# Minibinder substitutions against a Corynebacterium YhhN-like protein

The target is a YhhN-like protein from Corynebacterium.

Target sequence: MKFYNALSLAATATTSVAKLCGAKTPAEKLAKPLIVSALMAAQPRRLRDPLFVAGAVAHLLGDIVLLRNDANLRRGALCFGLGHVAFIARRLRAGYRPGFVIPHLAAVAVAAPMVHDKRLLAYGALLATYSSVSHSLGGPLFMVSDALIDVNHQHPHPGLDFAVIATYGLAQYLLLGPEEN

Starting binder: MSLAELASLPPDERRRALANDFVSAYFKIFYVFFKIMFYFYFKKKADDDGDEEARDAAIFILYL

Here is the predicted structure of the unmutated complex.
Amino acid sequence: MKFYNALSLAATATTSVAKLCGAKTPAEKLAKPLIVSALMAAQPRRLRDPLFVAGAVAHLLGDIVLLRNDANLRRGALCFGLGHVAFIARRLRAGYRPGFVIPHLAAVAVAAPMVHDKRLLAYGALLATYSSVSHSLGGPLFMVSDALIDVNHQHPHPGLDFAVIATYGLAQYLLLGPEEN
Amino acid sequence: MSLAELASLPPDERRRALANDFVSAYFKIFYVFFKIMFYFYFKKKADDDGDEEARDAAIFILYL
């Protein structure tokens, strides 16, 4: 349990640092999938829950899609979005309801005019919904990571690549790591 | 509040302090999100339209 949580954080650190040295390095390709897969291994009882498996596998596939040399942001967003749907369903099943609704609505309202692709807009709304039912700091951190992807797309910089991965890995750790009460 | 200060609190006061720290961190993360979104908005407007007021606004946001 404790080892696999530490492995996920180490994978986040390795991937983040690797981004400073170059895009899609062998270190990144090996470490990035470990961010989520180590968290799956940390609490194997959750693998009996099909919603958890569907969500985690979809996010893992999203990581793999974005690691490809022919990476496509829309394909990645589809994989992560499907994962968000599964995790939303899992939180709702557990009795959680949307929280901090005003900041999430404001975030969607601010982002919507800046996104002309309906698929990416739908993805953003799904992420905001997942964040709102998660009751975790990992939700808004995931939203920050995605916003940084947009900035980095317009103005590529290794420091932004680092920040995207660092916020993403921390978000996944907070969302899927040690259970919170 | 520091870990030492939290450890010294009675259990009820510790729970309240942790809840306040969570809320503070939650809104700080949203502050960062909005800062990024508004920076990107004004930067794009400045680049697309040559709007120097938008460029000044984007720079100002970096210092908030």

All structures and binding outcomes here are computed, and none has been measured.

## M37R

Binder M37, in helix 2, rests against target A111 and M114. Replacing it with positively charged arginine is expected to weaken binding, so the starting design remains the running best.

R37 touches target M114 and V151, and the binder shifts, with its Y26 and F27 losing target F100 and its I29 trading L137 for V144. The likely cost is a charge placed among nonpolar side chains with no partner.

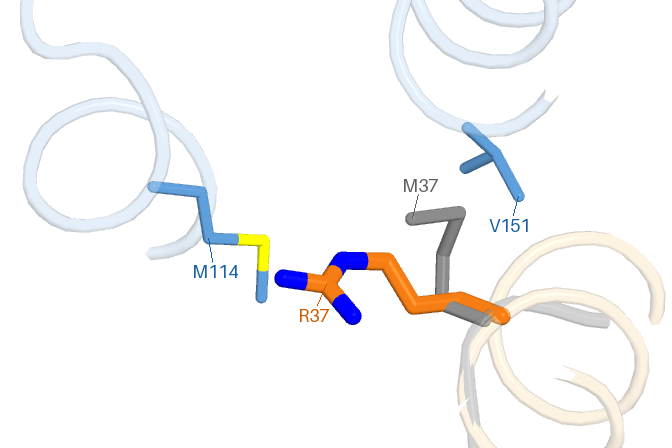
M37R near target M114 and V151, with the old binder laid onto the new pose (old side chain gray, new one orange, target residues blue). The close-ups each come from a single predicted structure, whose polar contacts are dashed; only those that persist from model to model count as bonds in the text.

## F22W

Binder F22 contacts target F100, S136 and L137, and tryptophan enlarges its ring system. The F22W variant shows essentially unchanged predicted binding and is not kept.

W22 retains those neighbors and also reaches target H135. Phenylalanine apparently covers the useful surface already.

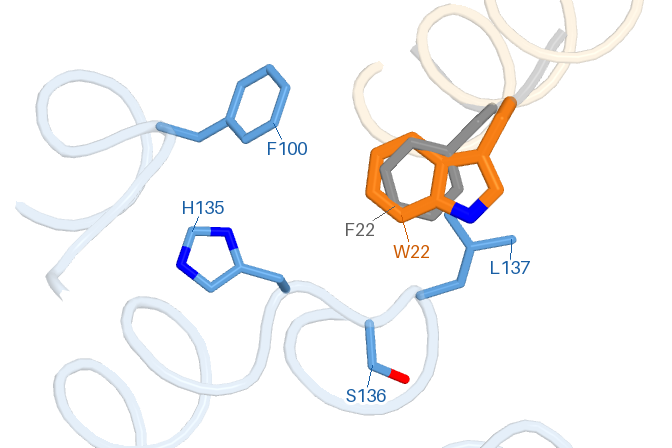
F22W beside target F100, H135, S136 and L137.

## V23R

Binder V23 lies against F100, in a target loop. The short version for V23R: better predicted binding. This mutant becomes the running best.

R23 still touches F100, plausibly through the hydrocarbon part of its long side chain. Elsewhere, binder Y26 gains a hydrogen bond to target H104, and binder F38 meets target M114. The benefit may therefore come from better seating of the helix as a whole.

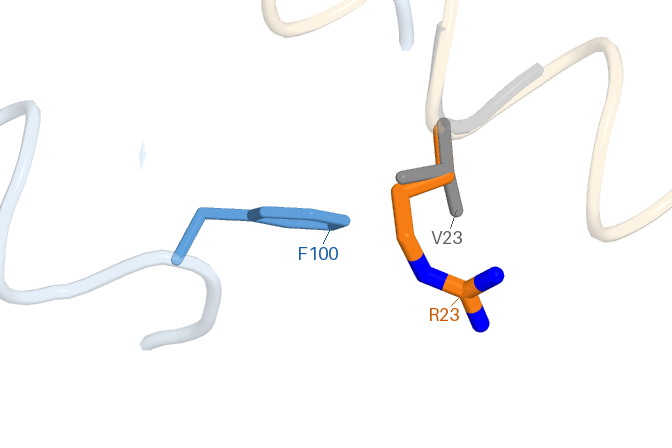
V23R next to target F100.

## I29M

Binder I29 sits on a nonpolar patch formed by target L137, P140 and L141. A substitution to methionine is expected to leave binding about as is, and I29 stays.

M29 touches the same residues, suggesting that the patch accepts either a branched or a flexible hydrophobic side chain.

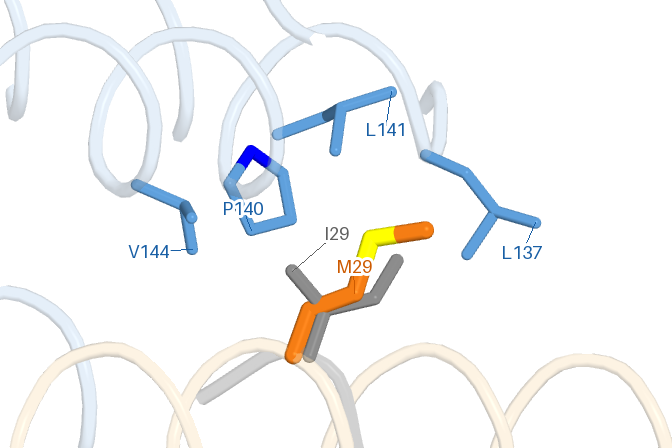
I29M with target L137, P140, L141 and V144.

## Y26D

Binder Y26 contacts target F100, H104, L137 and P140, and hydrogen-bonds to H104. The Y26D variant shows far poorer predicted binding and is dropped.

The mutant cannot be placed reliably on the target, so there are no new contacts to interpret. Short, negatively charged aspartate probably cannot replace the ring's broad cover of a mostly nonpolar surface.

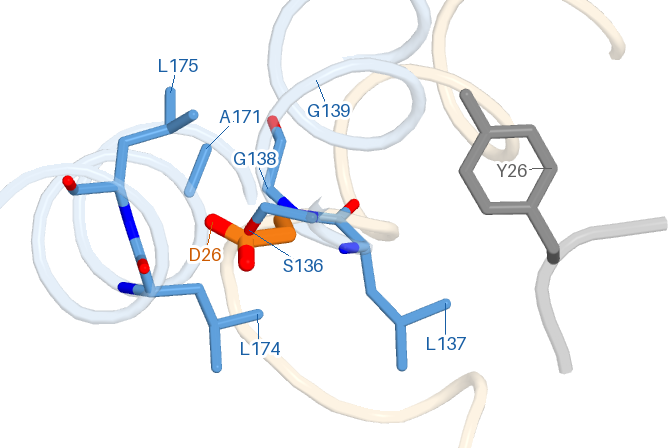
The Y26D variant laid onto the earlier pose, with target residues including S136, L137, G138 and G139.

## V32Y

Binder V32 touches target V144, and tyrosine is a much bulkier replacement. The short version for V32Y: likely no change in modelled binding. V32 is retained.

Y32 finds no consistent partner on the target, and binder F27 loses target P103. Position 32 seems peripheral, since giving up its contact costs little.

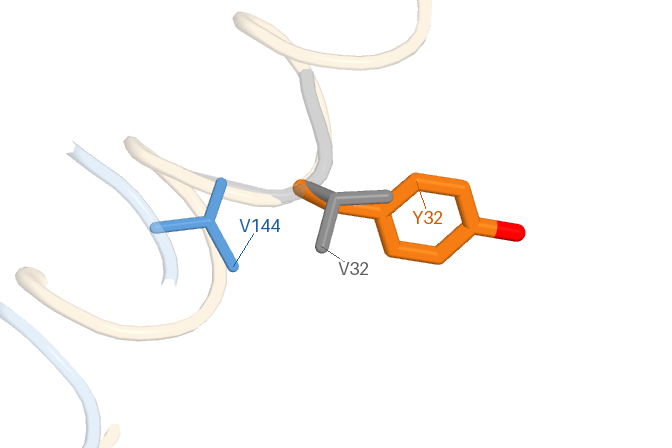
V32Y near target V144.

## A25I

Binder A25 meets target L137 with only a methyl side chain. Enlarging it to isoleucine is expected to make little difference to binding, and the substitution is not carried forward.

I25 still touches L137, while binder F40 picks up target D150. There appears to be room for extra hydrophobic bulk here, but little reward.

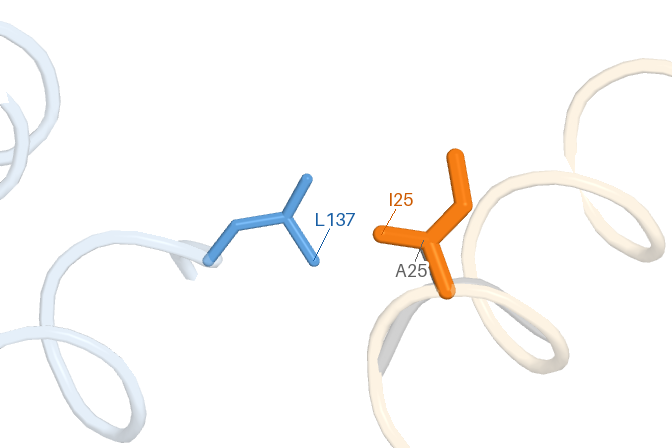
A25I beside target L137.

## R23K

Binder R23 contacts target F100, and lysine preserves its positive charge. The R23K variant shows about the same computed binding, so the running best keeps arginine.

K23 also lies against F100. The earlier gain over valine thus probably reflects something the two share, such as length or charge, more than arginine's guanidinium group.

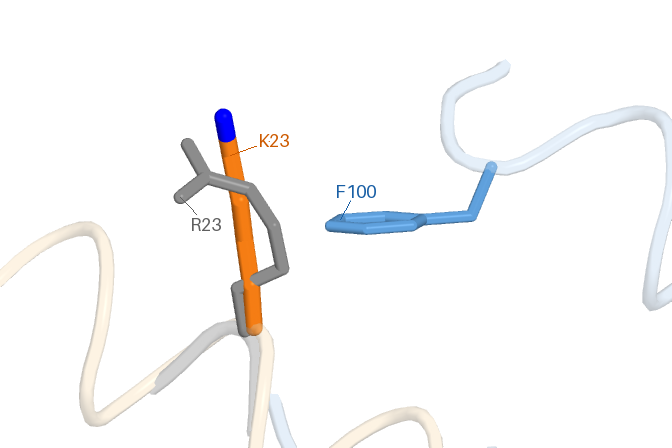
R23K next to target F100.

## F22S

This mutant puts small, polar serine in place of binder F22, whose ring touches target F100, S136 and L137. The short version for F22S: worse predicted binding. F22 stays.

S22 only grazes L137. Together with the neutral tryptophan result, this suggests that the position needs a large nonpolar surface to span these target residues.

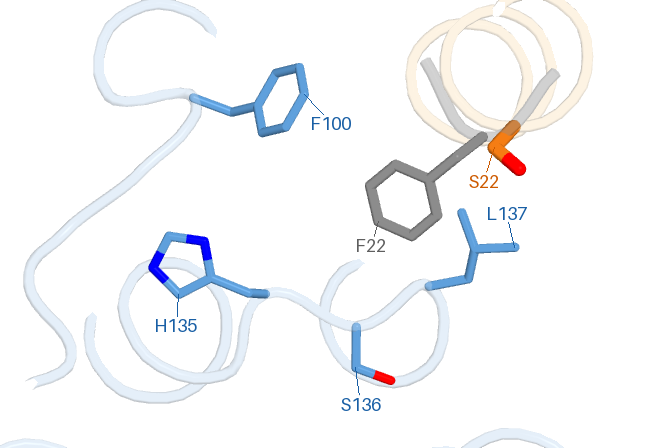
F22S with target F100, H135, S136 and L137.

## Y26K

Lysine now replaces binder Y26, removing the ring that meets target F100, L137 and P140 and the hydrogen bond to H104. Y26K is expected to weaken binding greatly and is discarded.

No dependable bound arrangement emerges. Since both charges fare badly here, the likely problem is exchanging a well-fitted aromatic ring for a charged group of either sign.

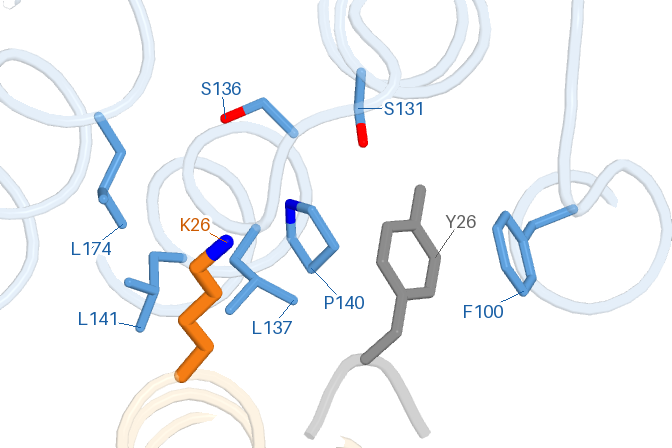
The Y26K variant laid onto the earlier pose, with target residues including F100, L137, P140 and L141.

## F30A

Binder F30 nestles among target P103, H104, P140 and M143. The F30A variant shows much poorer predicted binding, and the running best keeps F30.

The binder's position becomes uncertain. Alanine adds no charge and suits a helix, so the loss most likely comes from removing a ring that bridges two helical stretches of the target.

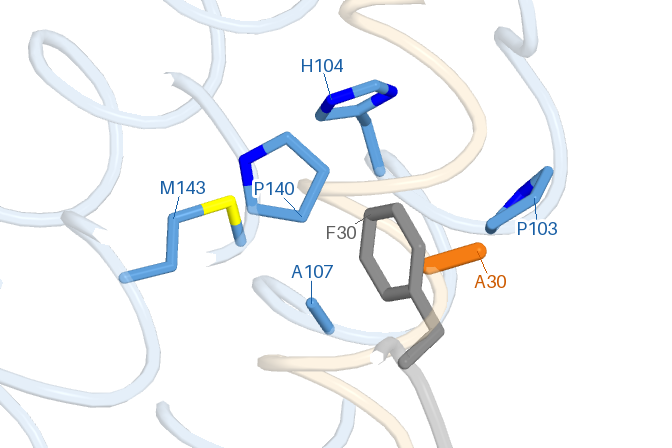
The F30A variant laid onto the earlier pose, with target P103, H104, A107, P140 and M143.

## I29K

This substitution brings a charge to binder I29, which contacts target L137, P140 and L141. The short version for I29K: far worse modelled binding. It is not kept.

The prediction gives no trustworthy placement for this mutant. Methionine, also long and unbranched, is tolerated here, which points to burial of lysine's charge as the probable cause.

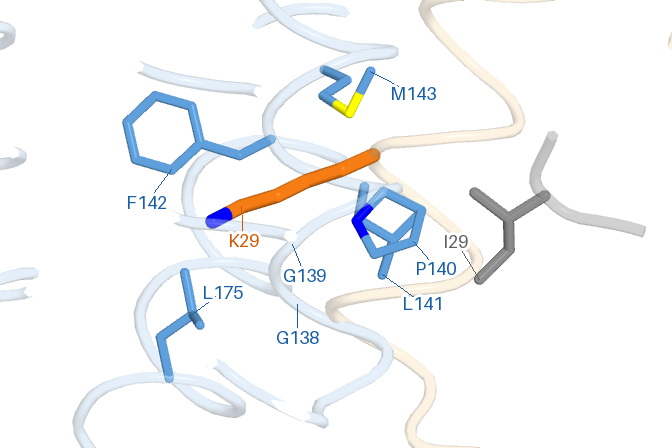
The I29K variant laid onto the earlier pose, with target residues including G139, P140, L141 and M143.

## M37R with R23 present

Binder M37 still touches target A111 and M114, and arginine is tried again, now in the design carrying V23R. Here M37R is expected to improve binding, and the double mutant becomes the running best.

R37 keeps A111 and M114, reaches target A147 and forms a salt bridge with target D150. Binder F30 gains target A107, while binder V32 and I36 lose V144 and A147, respectively. Charge pairing, absent from the earlier M37R mutant, plausibly accounts for the reversal. The contacts do not explain how distant R23 makes that pairing possible.

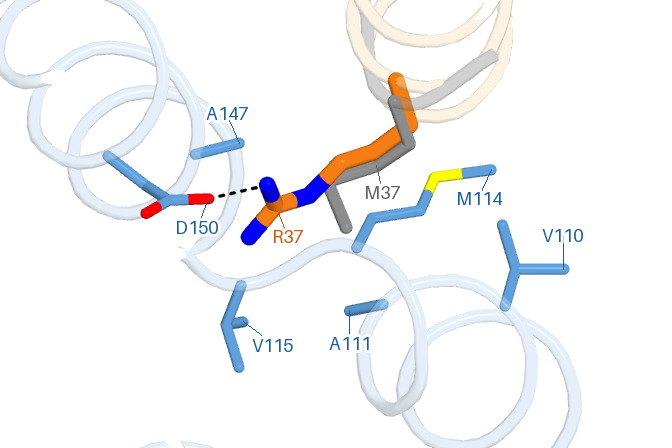
M37R among target V110, A111, M114, V115, A147 and D150.

## K44G

Binder K44 lies against target H155 at one end of the interface, and glycine removes its side chain. The K44G variant shows roughly unchanged predicted binding, so K44 remains.

G44 makes only glancing contact with H155, suggesting that this edge interaction contributes little.

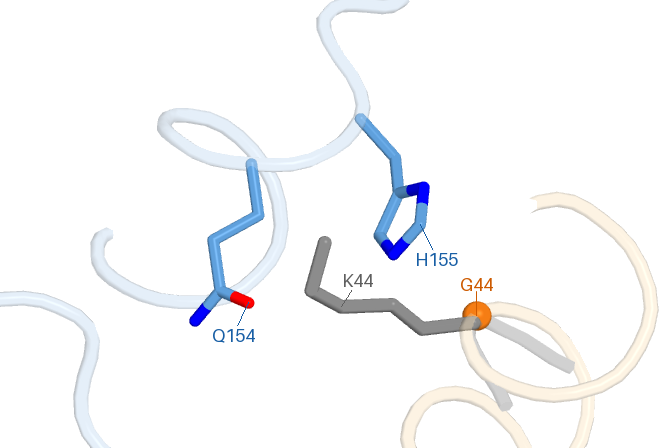
K44G near target Q154 and H155.

## F27Y

Binder F27 touches target F100 and P103, and tyrosine adds a hydroxyl to its ring. The short version for F27Y: likely no change in computed binding. It is not adopted.

Y27 keeps F100 but loses P103. As in the V32Y mutant, that contact appears dispensable.

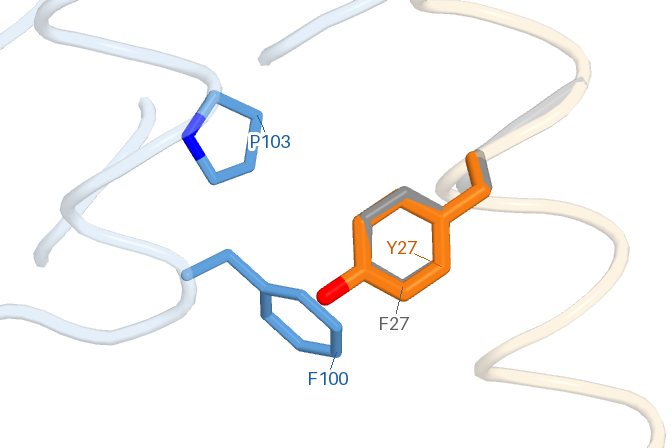
F27Y beside target F100 and P103.

## The resulting design and what the predictions favor

The best design overall carries V23R and M37R. It is predicted to bind better than the start, with a confidently modelled interface.

Final binder: MSLAELASLPPDERRRALANDFRSAYFKIFYVFFKIRFYFYFKKKADDDGDEEARDAAIFILYL

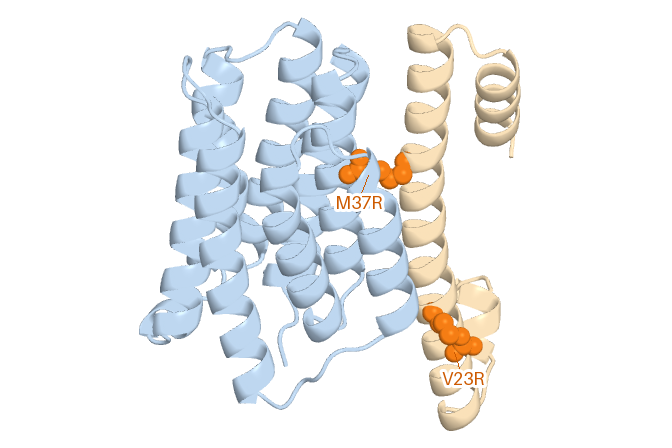
The whole final complex, with the target pale blue, the binder pale orange and the V23R and M37R side chains as orange spheres.

The predictions favor a largely hydrophobic face on binder helix 2. Its most sensitive tested positions are Y26, whose ring covers target F100, L137 and P140 while it hydrogen-bonds to H104; I29, where isoleucine or methionine suits target L137, P140 and L141; and F30, whose ring spans target P103 and M143. Binder position 22 also favors a large ring, either phenylalanine or tryptophan.

Positive charge suits particular binder sites: arginine or lysine at 23, beside target F100, and arginine at 37 when it can pair with target D150, seen here only alongside R23. The substitutions tried at binder positions 25, 27, 32 and 44 make little predicted difference. The changes to avoid are charged residues at 26 or 29, small side chains at 22 or 30, and an unpaired charge at 37.